The binder covers a helical surface on the PABC domain of the cytoplasmic and nuclear polyadenylate-binding protein of Yarrowia lipolytica, where glycines and nonpolar side chains lie among glutamates and lysines. All structures and binding effects here are computed predictions, not measurements.

The target sequence is: VADSISNALENAPEEQHKQLVGEALYPKVLAEKAIDGNAEFAGKITGMLLEMPIKEILEVIDDEEGLQAQINDAITAYNEYLN

The starting minibinder, 94 residues long, is: MKKLKKEVKKKFEEIRKIILNDEDKYPNFLEFKIAIRGHLEDILDLVKEQGKLAKYIIIFLGIVSWSSDRDELLKDFDEFVEKFEKELDKLEEN

The two are predicted to dock like this:
Amino acid sequence: VADSISNALENAPEEQHKQLVGEALYPKVLAEKAIDGNAEFAGKITGMLLEMPIKEILEVIDDEEGLQAQINDAITAYNEYLN
Amino acid sequence: MKKLKKEVKKKFEEIRKIILNDEDKYPNFLEFKIAIRGHLEDILDLVKEQGKLAKYIIIFLGIVSWSSDRDELLKDFDEFVEKFEKELDKLEEN
Repeated sequence: VADSISNALENAPEEQHKQLVGEALYPKVLAEKAIDGNAEFAGKITGMLLEMPIKEILEVIDDEEGLQAQINDAITAYNEYLN
Repeated sequence: MKKLKKEVKKKFEEIRKIILNDEDKYPNFLEFKIAIRGHLEDILDLVKEQGKLAKYIIIFLGIVSWSSDRDELLKDFDEFVEKFEKELDKLEEN
């Protein structure tokens, strides 16, 4: 998945890079147990992950445990923000 | 601190006007979001030494990045401003 995204980024303007990466991230975020299928919540978390440097996202997107850790960290930060 | 609050409030009013009125002035929703992000980054520069305030702006930048609906973005913005101003008031008291 990371290699496919990297190829797509080479062919796209930089301003489109977050959208392309987010389209790969969003289904993975939505599948997380803590998200519980909540599409709006998954969107918020996806957006927060997209503030990471794209290289770091690509390093973790095929690492199931690494991505889960990033998603859970974002959930924690968002819950603190809400409270 | 009063100067910071006044400048931040002015910036929030500018952003709110953009969200309310200016979507159709951009070629697409992505360019609309890029403009909003630029204004938020100006505020981040004003508060970068205030770690919790900076964190709130970074969270909202993320919300903007994956937003696809102006009405939902406006709702999220108003909630963000409320939380940000509440936290800013705490710093003033301490």

Each mutant is made from, and compared with, the best design so far, called the reference. Substitutions are always in the binder.

## E31H and K83R

Binder Glu31 lies near the similarly charged target Glu15, while binder Lys83 rests against target Tyr81 and Leu82 and hydrogen-bonds to the latter's backbone. What do E31H and K83R do together?

Predicted affinity rises, and the mutant becomes the reference. His31 only grazes Glu15, and Arg83 keeps the lysine's contacts. Relief of charge repulsion is a plausible cause, though neither substitution is isolated.

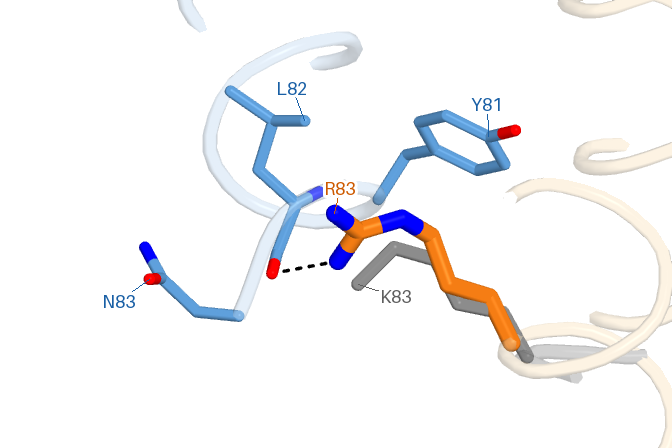
K83R is shown with the old side chain in gray, the new one in orange, and target Tyr81, Leu82 and Asn83 in blue. Each close-up shows one of several predicted models, with close polar atoms joined by dashes; the text counts only contacts that most of the models share.

## R83I

Arg83, on binder helix 4, touches target Tyr81 and Leu82 and donates that backbone hydrogen bond. How does R83I fare?

It brings a slight predicted gain and is kept. Ile83 loses the bond but still meets both residues, suggesting that nonpolar contact is enough here.

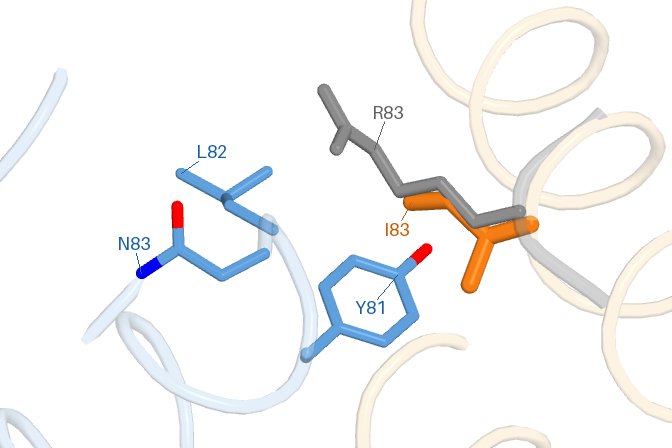
R83I appears beside target Tyr81, Leu82 and Asn83.

## R37N and I58N

Binder Arg37 forms a salt bridge with target Glu51 but sits near the positive target Lys18, and binder Ile58 just brushes Glu51. What follows from R37N with I58N?

The mutant slightly underperforms in silico and is dropped. Asn37 makes no lasting contact, and Asn58 stays marginal. The salt bridge may be worth more than the repulsion costs, although either substitution could be responsible.

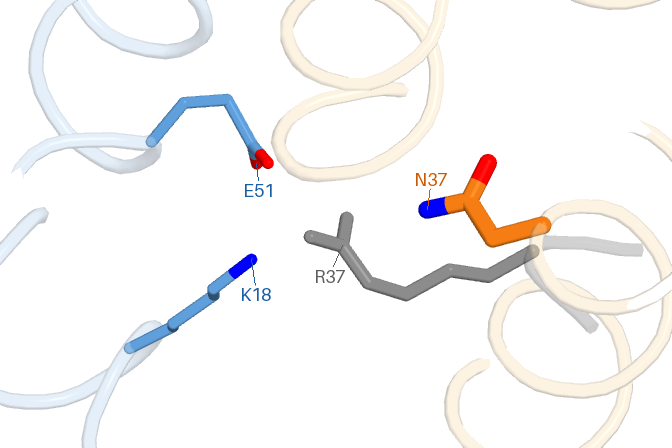
R37N is drawn with target Lys18 and Glu51.

## L30I

Leu30, on binder helix 2, leans against target Glu15. Does swapping it for its isomer, L30I, matter?

The predicted effect is positive, and Ile30 joins the reference. It touches the same glutamate, so the contacts do not explain the gain.

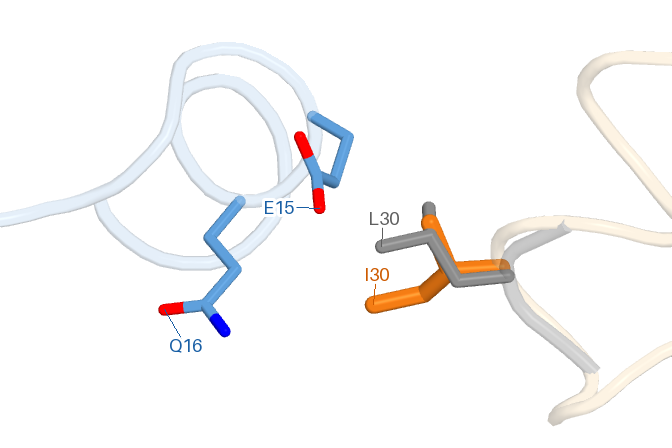
L30I is shown near target Glu15 and Gln16.

## I34E, E49D and W66F

Binder Ile34 skims target Glu15, and binder Glu49, in a loop, has no stable target partner. Binder Trp66 spreads over target Gln19, Gly22, Glu23, Gly43, Thr46 and Leu50. What happens with I34E, E49D and W66F?

Predicted affinity falls, so the reference stands. Neither new acid engages the target, and Phe66 trades Gln19 for target Tyr26. A negative charge near Glu15 may be unfavorable, but this mutant cannot separate the substitutions.

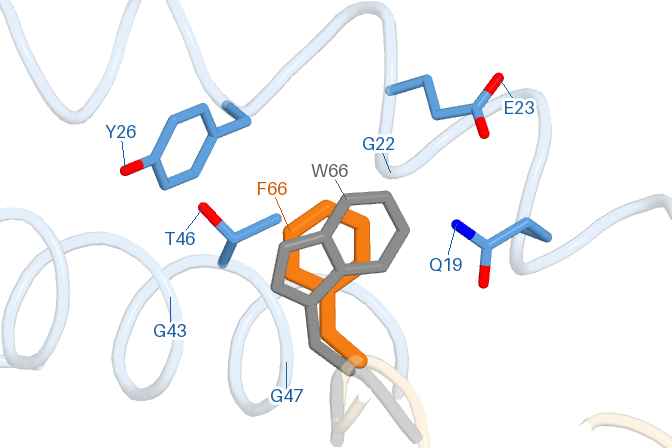
W66F appears among target Gln19, Gly22, Glu23, Tyr26, Gly43, Thr46 and Gly47.

## W66F and I83R

Binder Trp66 covers the patch around target Gly22 and Gly43, while binder Ile83 meets target Tyr81 and Leu82. How does W66F do alongside I83R?

The pair gives a predicted loss and is discarded. Phe66 again exchanges target Gln19 for Tyr26, and Arg83 regains the hydrogen bond to Leu82's backbone. That bond apparently fails to offset the cost of one or both substitutions.

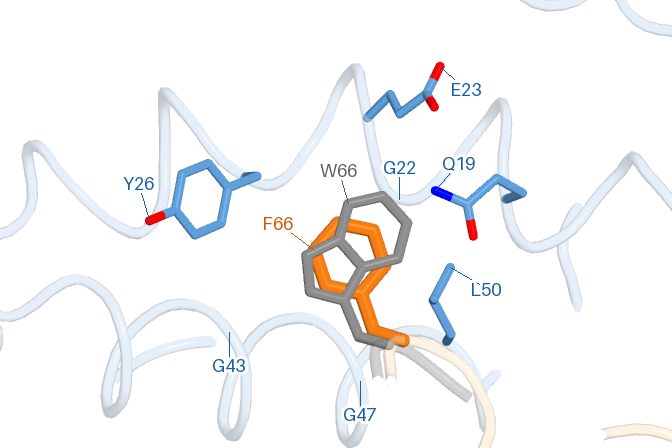
W66F is drawn with target Gln19, Gly22, Glu23, Tyr26, Gly43, Gly47 and Leu50.

## W66F

Binder Trp66 lies over the same glycines and reaches target Gln19 and Glu23. What does W66F do alone?

Predicted affinity is about unchanged, and tryptophan stays. Phe66 gives up Gln19 and Glu23, adds target Tyr26 and holds the rest of the patch. Glycines leave room for a flat ring to approach a helix, and either aromatic seems able to use it.

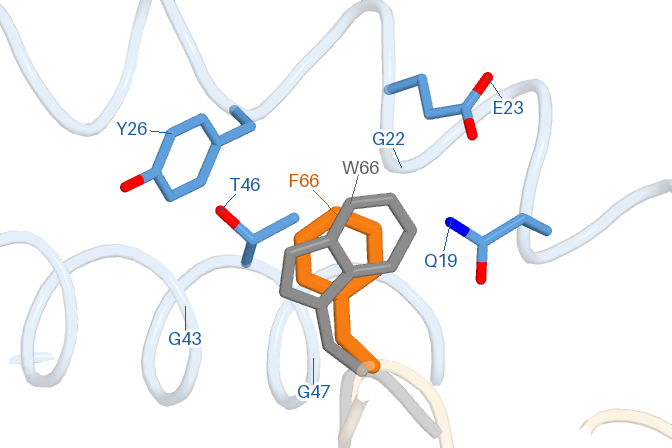
W66F is shown against target Gln19, Gly22, Glu23, Tyr26, Gly43, Thr46 and Gly47.

## K33R, E41K and I59V

Binder Lys33 and Glu41 have no persistent target contacts, whereas Ile59, on binder helix 3, touches target Met48, Ala77 and Tyr81. What comes of K33R, E41K and I59V?

This mutant slightly outperforms the reference in silico and replaces it. Arg33 hydrogen-bonds to target Gln19, Lys41 remains unengaged, and Val59 keeps Met48 and Tyr81 but loses Ala77. Binder Ile83 also slips off target Leu82. The new hydrogen bond may help, but its share is unknown.

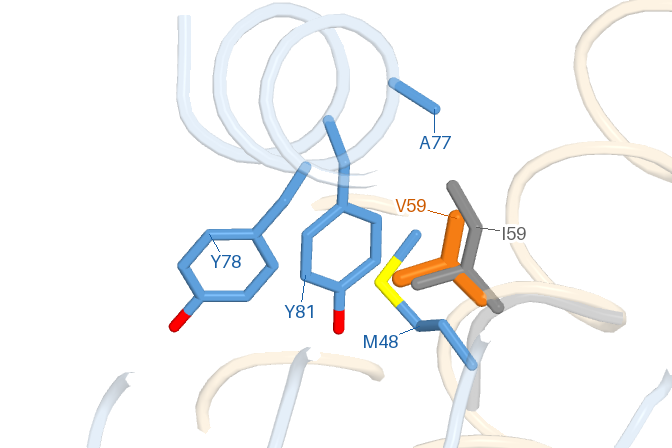
I59V appears with target Met48, Ala77, Tyr78 and Tyr81.

## I83R

Binder Ile83 now rests only on target Tyr81. What is the effect of I83R here?

The predicted effect is negative, so isoleucine remains. Arg83 touches target Tyr81 and Leu82 and hydrogen-bonds to their backbones, which does not explain a loss. Perhaps restraining a flexible, charged side chain and stripping away its water offsets those bonds.

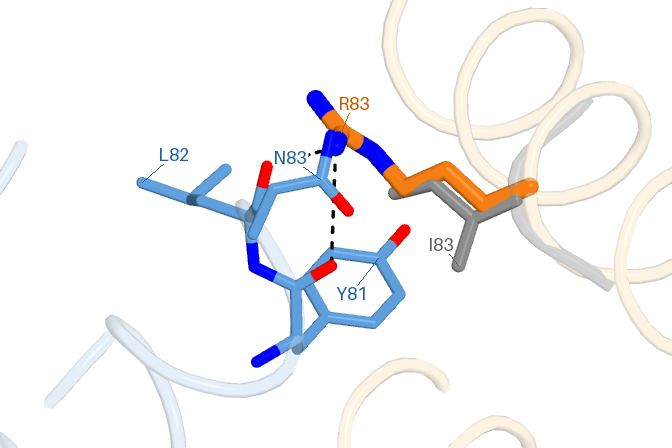
I83R is shown beside target Tyr81, Leu82 and Asn83.

## R37V, Y56M and I83R

Binder Arg37 pairs with target Glu51 near target Lys18, and binder Tyr56 and Ile83 both contact target Tyr81. Where do R37V, Y56M and I83R lead?

They bring a large predicted loss, and none is kept. Val37 has no stable target contact, Met56 still meets Tyr81, and Arg83 adds target Leu82 and its backbone. The missing salt bridge is a suspect, but the earlier mutant lacking it suffered only slightly, so the other substitutions may well contribute.

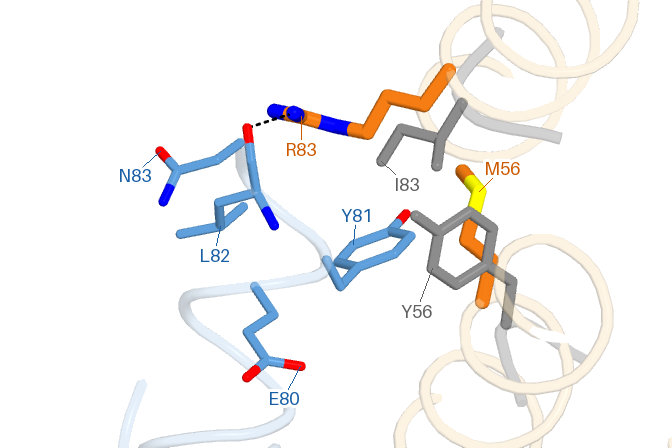
I83R and Y56M are drawn with target Glu80, Tyr81, Leu82 and Asn83.

## I34E and I83R

Binder Ile34 now sits against target Glu15, and binder Ile83 against target Tyr81. How do I34E and I83R fare together?

Predicted affinity falls sharply, and the reference is retained. Glu34 loses hold of the target, while Arg83 again bonds to target Leu82's backbone. Elsewhere, binder Ser65 switches its hydrogen bond from target Glu51 to the backbone of target Gly47. Both mutants containing I34E lose ground, hinting that an acid suits the area near Glu15 poorly, though it is never tested alone.

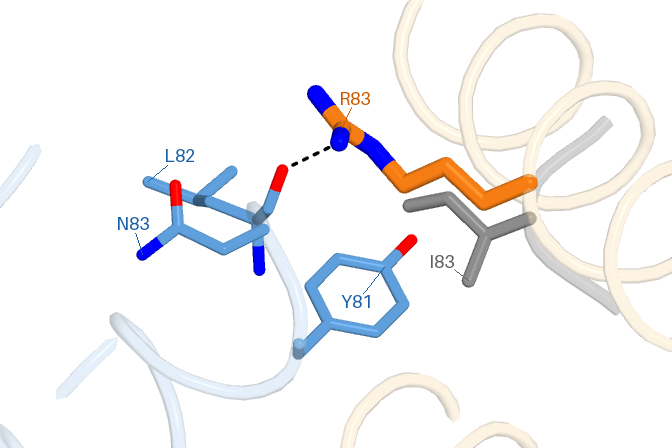
I83R appears next to target Tyr81, Leu82 and Asn83.

## I58K

Binder Ile58 makes only glancing contact with target Glu51. What does a positive charge, through I58K, do here?

There is a slight predicted gain, and Lys58 is carried forward. Its contact with Glu51 is just as faint, so the contacts offer no explanation, although longer-range attraction to the acid is possible.

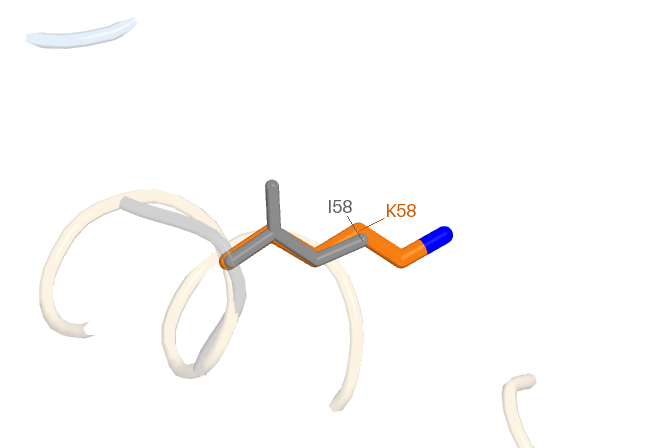
I58K is shown with no target residue close enough to draw.

## I83R with Lys58 present

Binder Ile83 still leans on target Tyr81. How does I83R behave in this reference?

The predicted effect is roughly neutral, and isoleucine is retained. Arg83 contacts target Tyr81 and Leu82 and bonds to their backbones, just as when it underperformed alone. Any preference for isoleucine therefore seems modest and dependent on context.

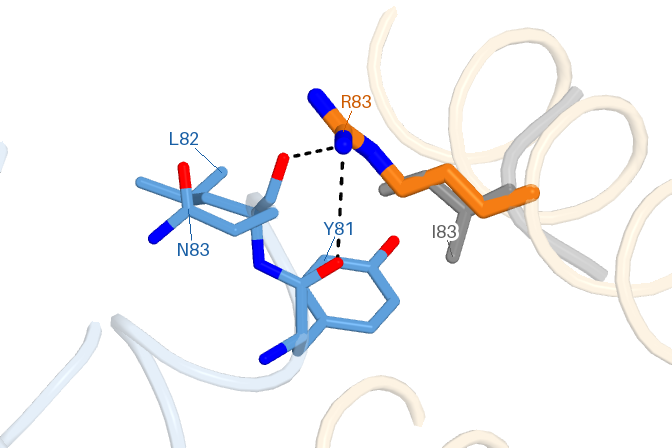
I83R is drawn alongside target Tyr81, Leu82 and Asn83.

## W66F and I83R with Lys58 present

Binder Trp66 covers the glycine patch, including target Gln19, Glu23 and Tyr26, and binder Ile83 touches target Tyr81. What results from combining W66F and I83R now?

The mutant underperforms in silico and is set aside. Phe66 loses Gln19 and Glu23, while Arg83 adds target Leu82 and its backbone. Each substitution has been neutral alone, W66F in an earlier reference, so small costs may be adding up.

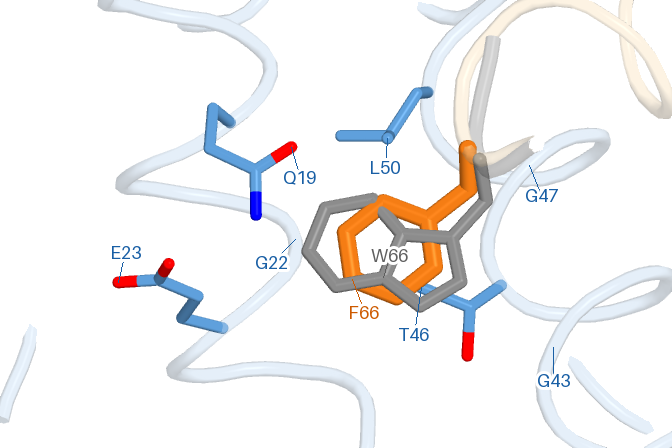
W66F appears amid target Gln19, Gly22, Glu23, Gly43, Thr46, Gly47 and Leu50.

## What the predictions favor

The best design overall carries L30I, E31H, K33R, E41K, I58K, I59V and K83I. It far outperforms the start in silico, and its interface is modelled with confidence.

Its sequence is: MKKLKKEVKKKFEEIRKIILNDEDKYPNFIHFRIAIRGHLKDILDLVKEQGKLAKYIKVFLGIVSWSSDRDELLKDFDEFVEIFEKELDKLEEN

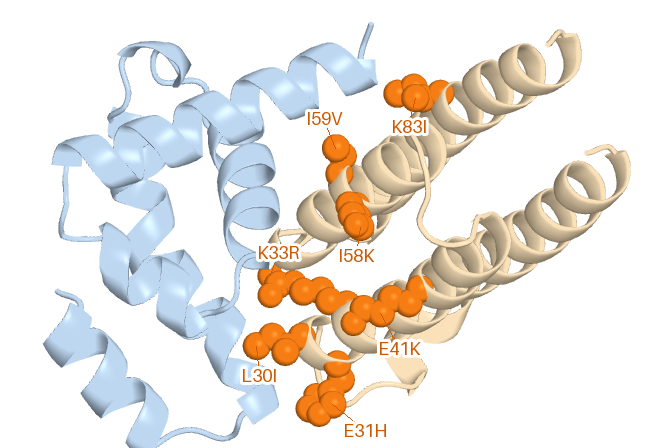
The final complex shows the target in pale blue and the binder in pale orange, with side chains that differ from the start as orange spheres.

The predictions favor an aromatic ring at binder position 66, over target Gly22, Gly43, Thr46 and Leu50. Tryptophan is the safer choice, though phenylalanine is tolerated alone. They also favor nonpolar and aromatic side chains around target Tyr81, supplied by binder Tyr56, Val59, Phe80 and Ile83.

Polar contacts border these patches: binder Arg37 and Ser65 engage target Glu51, binder Arg33 bonds to target Gln19, and binder Asp76 pairs with target Lys44. Near target Glu15, the favored designs use nonacidic side chains, such as binder His31 and Ile34.

The predictions argue against acids at binder positions 31 and 34 and against removing Arg37, although that evidence comes from combined substitutions. They also discourage trading Ile83 for arginine, whose extra hydrogen bonds never yield a predicted gain over isoleucine.